User: What is the target, and where does the binder sit?

Reply: The target is holo-[acyl-carrier-protein] synthase from Exiguobacterium sibiricum, an enzyme that attaches a phosphopantetheine arm to acyl carrier protein. The site is largely helical, with a strand and loops alongside, and mixes arginines with hydrophobic side chains. The 90-residue minibinder meets it through helices 1 and 4.

User: Here are the sequences.

Target: MIFGIGLDLVELEQIRQTLERQPRIVKRVLTAEEQNRFYTLSDKRQLEYLAGRFAAKEAFVKAFGTGIGADVSWLDLEVLNEASGRPVMTGPFEGTIHLSITHSDHYAAAQVLLEKRSSDVSTNLDRN

Starting binder: GLEEAIEDLRDFFREEGADREYRELRREIARVRRAARRARSGRGRRRFKRAILRLLAELREVAERYGSNNVEVRYHISEFSDIAASLDDQ

This is the structural model for those sequences.
């Protein structure tokens, strides 16, 4: 059963300008593990990485629902790569979080689909 | 913390040449600062959260006129939202 879907598109130039003006965006958006990977990348790759994670986490919030008191913090979400290179998101959702990230020279985009199991026996919401 | 987030927001609007938009937020920012100084009790913390929520509502309205797709504006909205959410731990 599909709980929600979210899509976010960001301009890489806006990410670059924000990173320059608000360097704390890195530690506010990225978990410690994400930061470890981020700092191993070249400047261009850092920009794509941050933009992709920003878009992915925004897409999750849209899929999960928005609003005061229901908001999910940036650091409640983590996007790491499997050995294949495929990005996988973990976060406060009981079910499957499907994620896709893509980018071009000018944009990064991410889509999140939240899927709940149809079985009542295995359905326990962890609000954490 | 809160003062850092407010200073960053002011600097953003100044750099964008949008001082009028920042001026629209000044009253709510002052209310947030006063409420933060009084947030020692559960009642005080609820009042503080309410003040942040009012600031967020105004910021979102201003952002629509300015350009809501701007990444830095969304970053600032998220920062104040996180502060408000942190007050629910009581």
């Amino acid at each position: 059963m599909i709980f929600g879907i979210g899509l976010d598109l960001v301009e890489l130039e806006q990410i670059r300008q924000t990173l320059e003006r608000q360097p704390r965006i890195v530690k506010r958006v990225l978990t410690a593990e994400e930061q470890n990977r981020f700092y191993t990348l070249s400047d261009k790759r850092q920009l794509e990485y941050l933009a992709g994670r920003f878009a992915a986490k925004e897409a999750f919030v849209k899929a999960f629902g928005t609003g005061i008191g229901a908001d999910v913090s940036w650091l409640d979400l983590e996007v790491l790569n499997e050995a294949s290179g495929r990005p996988v998101m973990t976060g406060p959702f009981e079910g499957t979080i499907h994620l896709s990230i893509t980018h071009s020279d000018h944009y990064a985009a991410a889509q999140v689909l939240l899927e709940k199991r149809s079985s009542d026996v295995s359905t326990n919401l962890d609000r954490n | 913390g809160l003062e850092e987030a407010i200073e960053d927001l002011r600097d953003f609007f100044r750099e964008e040449g949008a001082d009028r938009e920042y001026r629209e937020l000044r009253r709510e920012i002052a209310r947030v600062r006063r409420a933060a100084r009084r947030a020692r009790s559960g009642r005080g913390r609820r009042r503080f959260k309410r003040a942040i929520l009012r600031l967020l509502a105004e910021l979102r309205e201003v952002a629509e006129r300015y350009g809501s797709n701007n990444v830095e504006v969304r970053y600032h909205i998220s920062e104040f939202s996180d502060i408000a959410a942190s007050l629910d731990d009581q």

How are edits judged?

Reply: Each variant is compared with the template, the best design so far. The structures and binding changes all come from computer modelling, not measurement.

User: What does E15A do? Binder E15, in helix 1, only grazes target R21.

Reply: The variant ranks about the same, so the template stays. Alanine also grazes R21. Elsewhere, binder H76 meets target Q22 and binder E4 leaves target R24, with no apparent net effect.

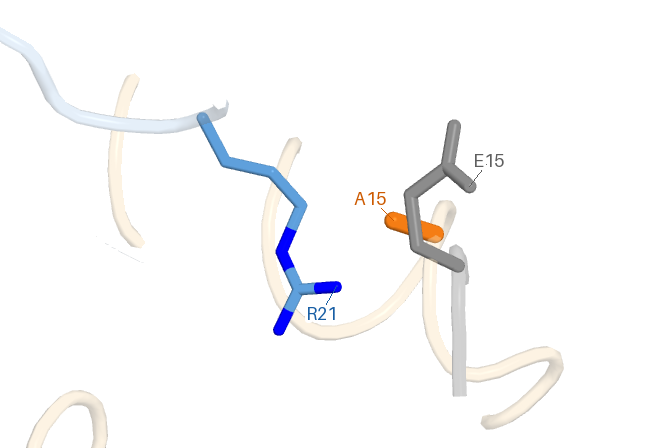
Binder E15A beside target R21, with the old side chain gray, the new one orange and target residues blue. In every panel, a dashed line is a polar contact in that particular model; some don't hold up in repeat predictions, and the text doesn't count them.

User: And Y75F with D82E, in helix 4? Binder Y75 lies against target Q22, I25 and R28, while D82 skims target S73 and W74.

Reply: The pair is expected to enhance affinity and enters the template. F75 contacts target I25, R28 and V29, while E82 reaches target G69 and S73 and hydrogen-bonds to the W74 backbone. Binder R74 also gains a salt bridge to target E58. Shedding the hydroxyl may suit a hydrophobic patch, and glutamate reaches farther than aspartate, but neither edit can be credited alone.

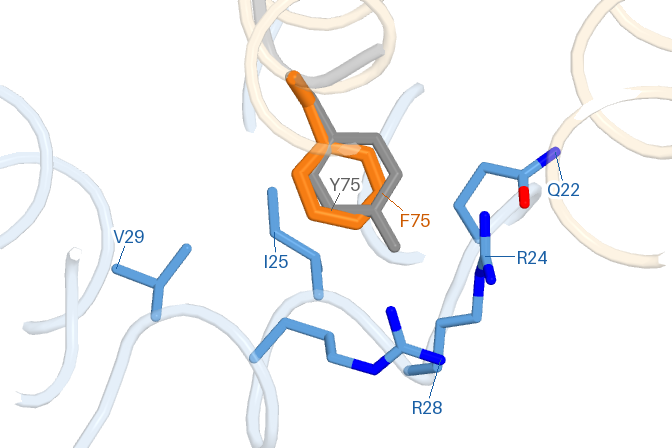
Binder Y75F with target Q22, R24, I25, R28 and V29.

User: What about E72K? Binder E72 touches target T18 and Q22 and forms a salt bridge with R21.

Reply: It ranks far worse. Lysine contacts target Q17 and T18, but both this position and binder E16 lose their bridges to R21. A positive charge probably fits poorly beside that arginine.

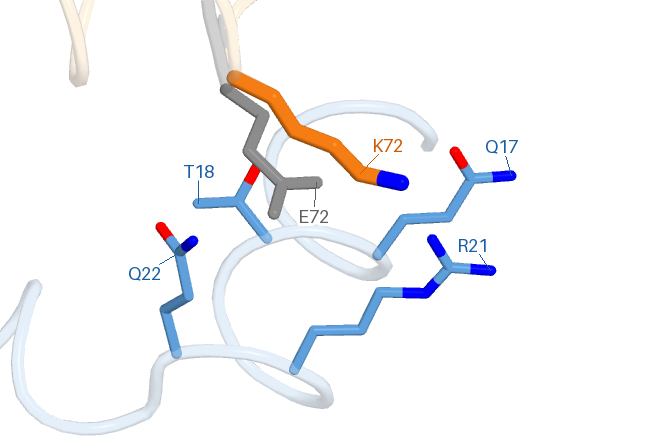
Binder E72K with target Q17, T18, R21 and Q22.

User: How does S78T fare? Binder S78 rests against target I68 and W74, hydrogen-bonding to the tryptophan.

Reply: This edit is expected to reduce affinity. Threonine keeps both neighbors but loses the hydrogen bond, perhaps because its extra methyl turns the hydroxyl away.

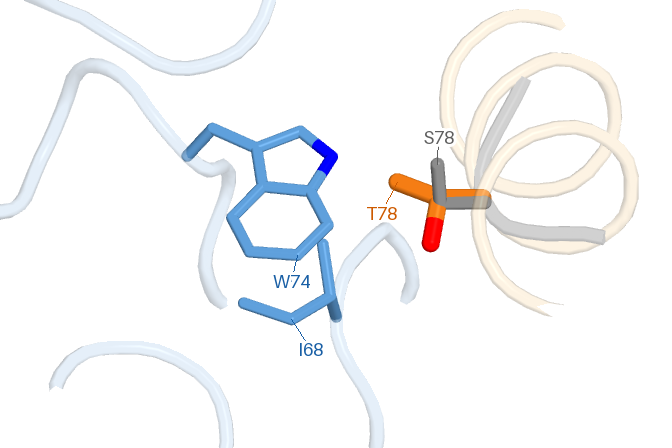
Binder S78T with target I68 and W74.

User: What happens with E79M and E82K? Binder E79 bridges to target R24 and R28, and E82 touches target G69 and S73 while bonding to the W74 backbone.

Reply: The variant ranks far worse, and the model cannot place it reliably. There are no new contacts to interpret, though removing both acids plausibly costs the helix its polar anchors.

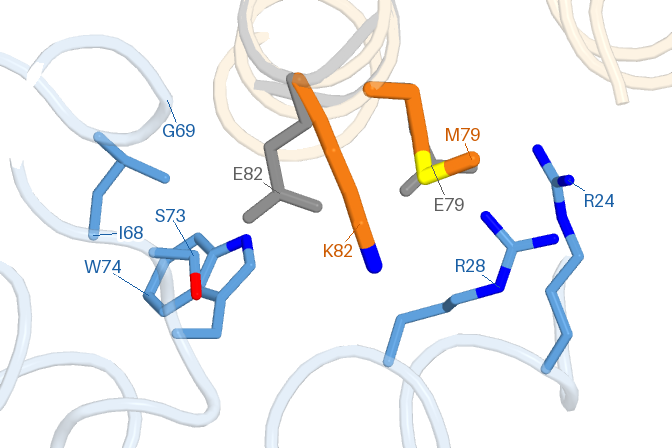
Binder E79M and E82K, overlaid on the template's pose, with target R24, R28, I68, G69, S73 and W74.

User: And D8G in helix 1? Binder D8 contacts target Q22 and forms a salt bridge with R24.

Reply: It is expected to enhance affinity greatly and becomes the template. G8 makes a backbone hydrogen bond to target Q22, while binder F75 gains contact with Q22 and binder E79 nestles against R24. Binder E4 loses its R24 bridge too. Removing the side chain may allow a closer fit that outweighs the lost charge pairs.

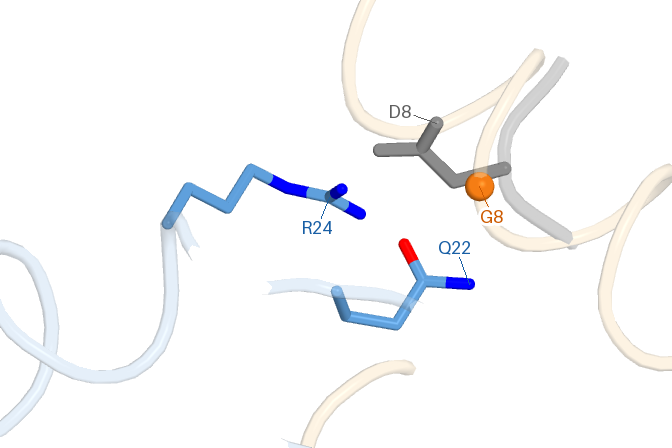
Binder D8G with target Q22 and R24.

User: What does E72Y do? Binder E72 now touches target T18, bridges to R21 and hydrogen-bonds to Q22.

Reply: The tyrosine variant ranks worse. Y72 contacts all those residues, bonding to Q22 and, through backbone, to T18, but cannot form the salt bridge. Binder E15 picks up a bridge to R21, yet binder G8 and F75 lose Q22. The ring probably unsettles its neighbors as well as removing a useful charge.

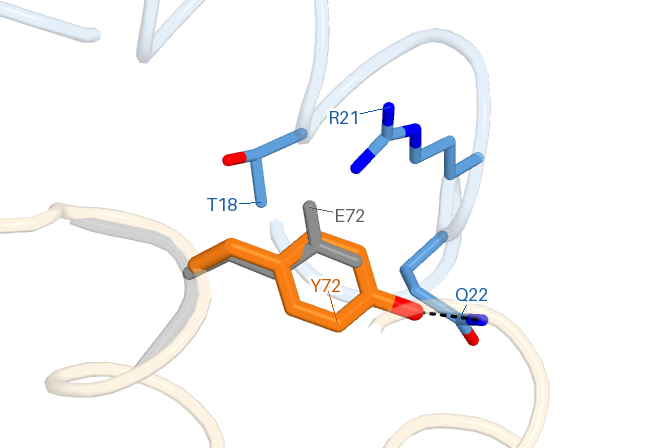
Binder E72Y with target T18, R21 and Q22.

User: How about R74I with E79Q? Binder R74 bridges to target D8 and E58 and touches F54, though it sits near the like-charged K62. Binder E79 still pairs with target R24 and R28.

Reply: Together they are expected to reduce affinity sharply. I74 contacts target F54, E58 and W74, and Q79 contacts target R28, but neither forms salt bridges. Binder E82 also loses its hydrogen bond. Lost charge pairing is the likely cause, though each edit's share is unknown.

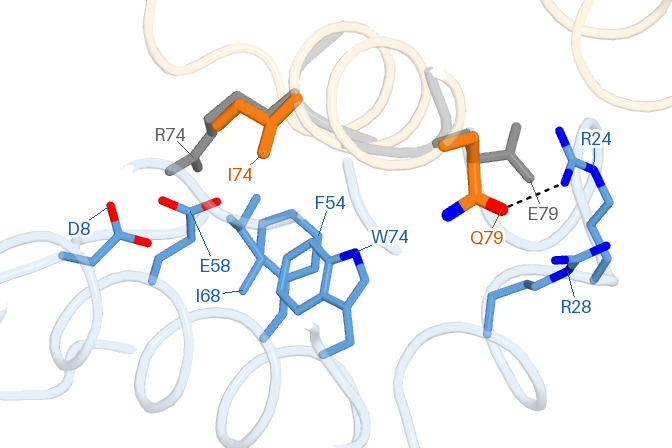
Binder R74I and E79Q with target D8, R24, R28, F54, E58, I68 and W74.

User: What about E82M alone? Binder E82 touches target S73 and bonds to the backbone of target W74.

Reply: It ranks far worse. The binder shifts, with M82 against target V61, V72 and S73, and binder G8 loses its bond to target Q22. Methionine cannot replace the carboxylate's hydrogen bond, which may help hold the pose.

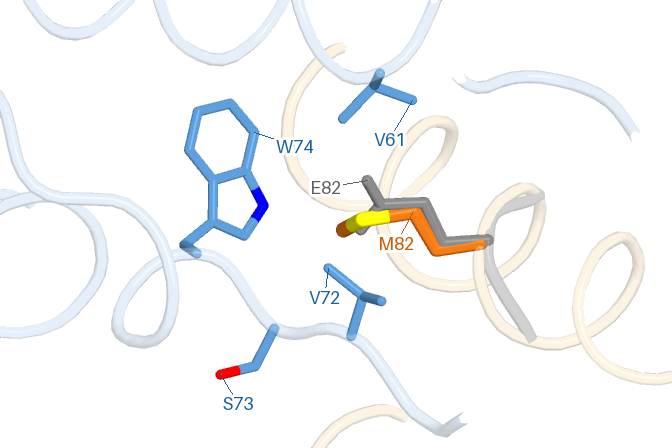
Binder E82M, with the old binder overlaid on the new pose, and target V61, V72, S73 and W74.

User: And E79A with S81E? Binder E79 pairs with target R24 and R28, and S81 sits against target G69.

Reply: A large drop in affinity is predicted. A79 only brushes target R28, and E81 hardly reaches target G69 and W74. Binder V71 also loses target V10, and binder S78 loses target I68. The new acid apparently cannot stand in for the old one, although either edit could be harmful.

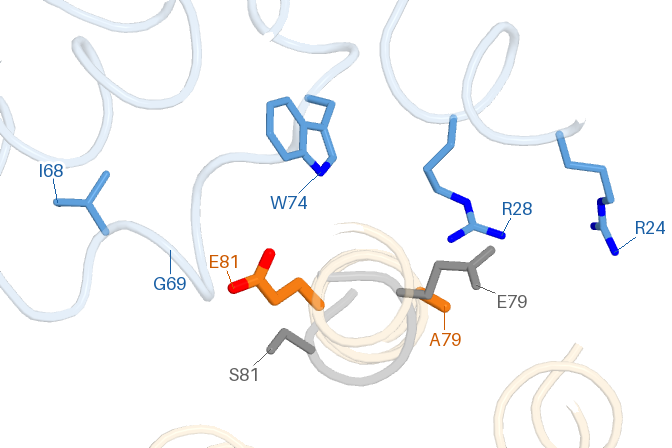
Binder E79A and S81E with target R24, R28, I68, G69 and W74.

User: What do S68P and H76L do? Binder S68, in a loop, has no steady target contact, while H76 in helix 4 touches target Q22.

Reply: This variant ranks better and is the new template. P68 also stays off the target, L76 grazes target Q22 and R24, and binder E72 gains close contact with target R21. Proline may stiffen the loop and leucine may steady the helix, but the contacts explain little and the edits are not separated.

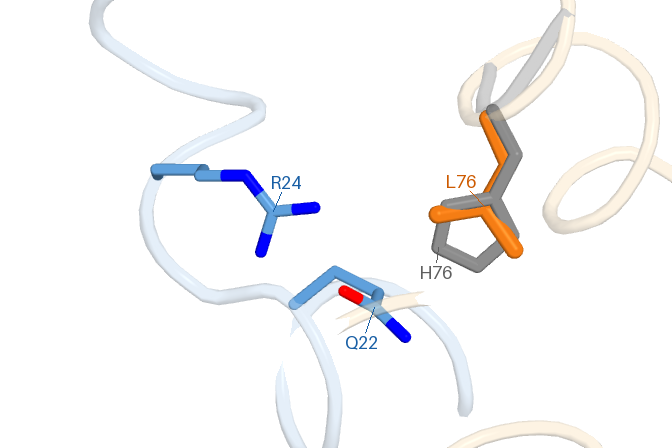
Binder H76L with target Q22 and R24.

User: What does E15A do on this template, where binder E15 lies against target R21?

Reply: Here it is expected to enhance affinity, and it is kept. Alanine retains the R21 contact, and binder V71 gains target T18. The contacts do not clearly explain the difference from its neutral showing earlier, but an edit's value can depend on its surroundings.

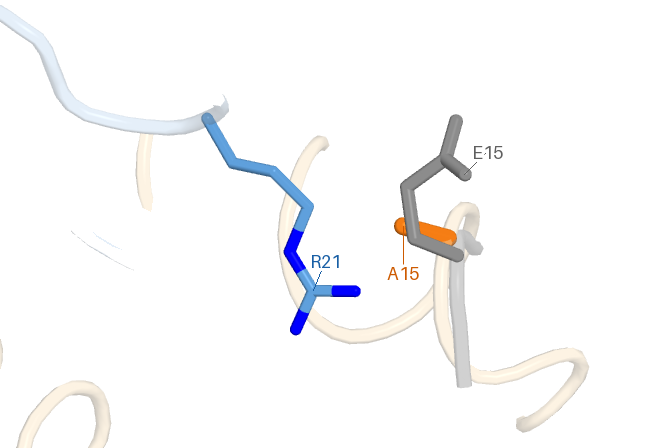
Binder E15A beside target R21.

User: And G8Y? Binder G8 has that backbone hydrogen bond to target Q22.

Reply: Tyrosine ranks far worse. It contacts target Q22 and R24, but the bond disappears, binder V71 loses target T18, and binder E79 fits less snugly against R24. With glycine outranking both aspartate and tyrosine, there seems to be little room here.

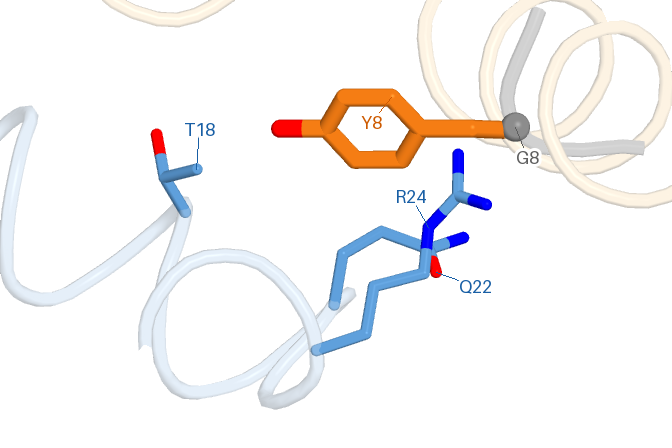
Binder G8Y with target T18, Q22 and R24.

User: What about E72F with L76T? Binder E72 touches target T18, bridges to R21 and bonds to Q22, while L76 skims target Q22 and R24.

Reply: The pair is expected to reduce affinity substantially. F72 keeps only a contact with Q22, T76 has no steady partner, and binder G8 and F75 lose Q22. This fits a need for glutamate at binder position 72, though threonine, a poorer helix former than leucine, may contribute.

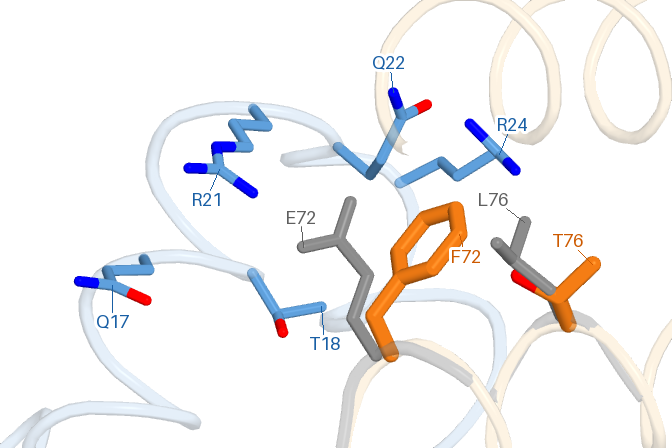
Binder E72F and L76T with target Q17, T18, R21, Q22 and R24.

User: How does E79H fare? Binder E79 lies against target R24 and bridges to both R24 and R28.

Reply: It ranks far worse, with no dependable binding pose. Histidine lacks the negative charge those arginines probably require. This single edit supports what the paired edits at this position suggest.

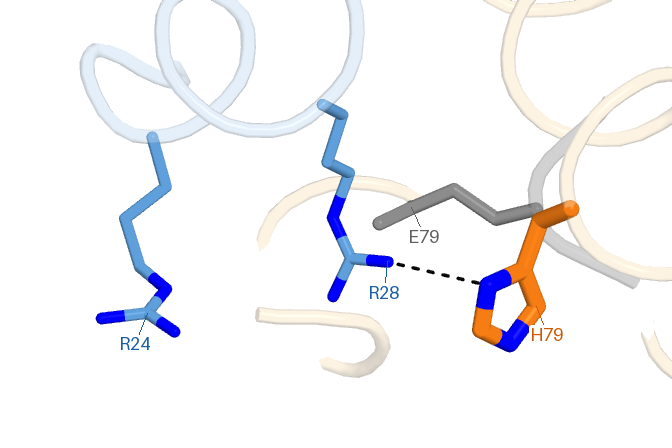
Binder E79H with target R24 and R28.

User: And N70H? Binder N70, in the loop before helix 4, makes only faint contact with target Q14.

Reply: Predicted affinity falls steeply. Histidine contacts Q14 more fully, but binder R74 loses its bridge to target E58, binder E4 its bridge to target R28, and binder E72 its close fit with target R21. The ring may disturb the start of the helix.

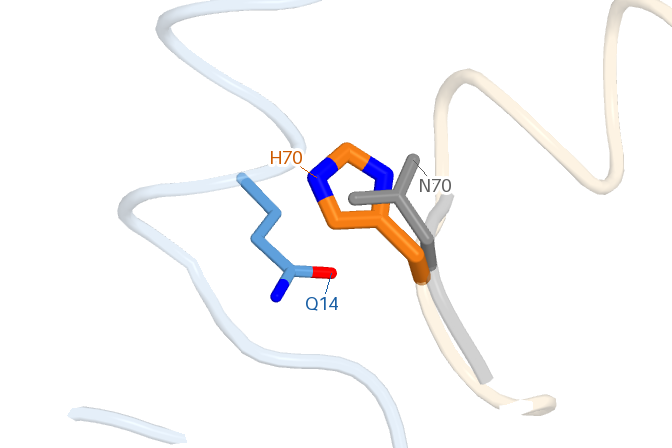
Binder N70H beside target Q14.

User: Which design comes out best?

Reply: The template carrying D8G, E15A, S68P, Y75F, H76L and D82E. It ranks far better than the start, and its predicted interface is confident.

Final binder: GLEEAIEGLRDFFRAEGADREYRELRREIARVRRAARRARSGRGRRRFKRAILRLLAELREVAERYGPNNVEVRFLISEFSEIAASLDDQ

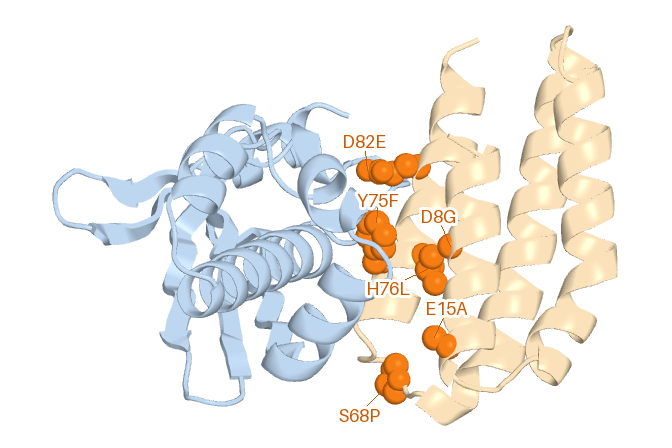
The whole final complex, with the target pale blue, the binder pale orange and side chains that differ from the start as orange spheres.

User: So what does this target want from a binder?

Reply: The predictions favor a helix with hydrophobic contacts surrounded by matched charges. Binder V71, never varied, sits among target V10, Q14, I15, T18 and F54, while binder F75 covers target I25, V29 and their neighbors. Glutamates are favored at binder position 72 for target R21 and Q22, at 79 for target R24 and R28, and at 82 for the target W74 backbone. Binder R74 complements target D8 and E58, although its contribution is not isolated.

Small residues are favored at close approaches: glycine at binder position 8, serine at 78 and, depending on context, alanine at 15. P68 and L76 are supported only as a pair. The predictions argue against neutralizing or reversing the key acids, branching at binder position 78, and putting rings at 8 or 70, where a new local contact comes at the expense of others across the interface.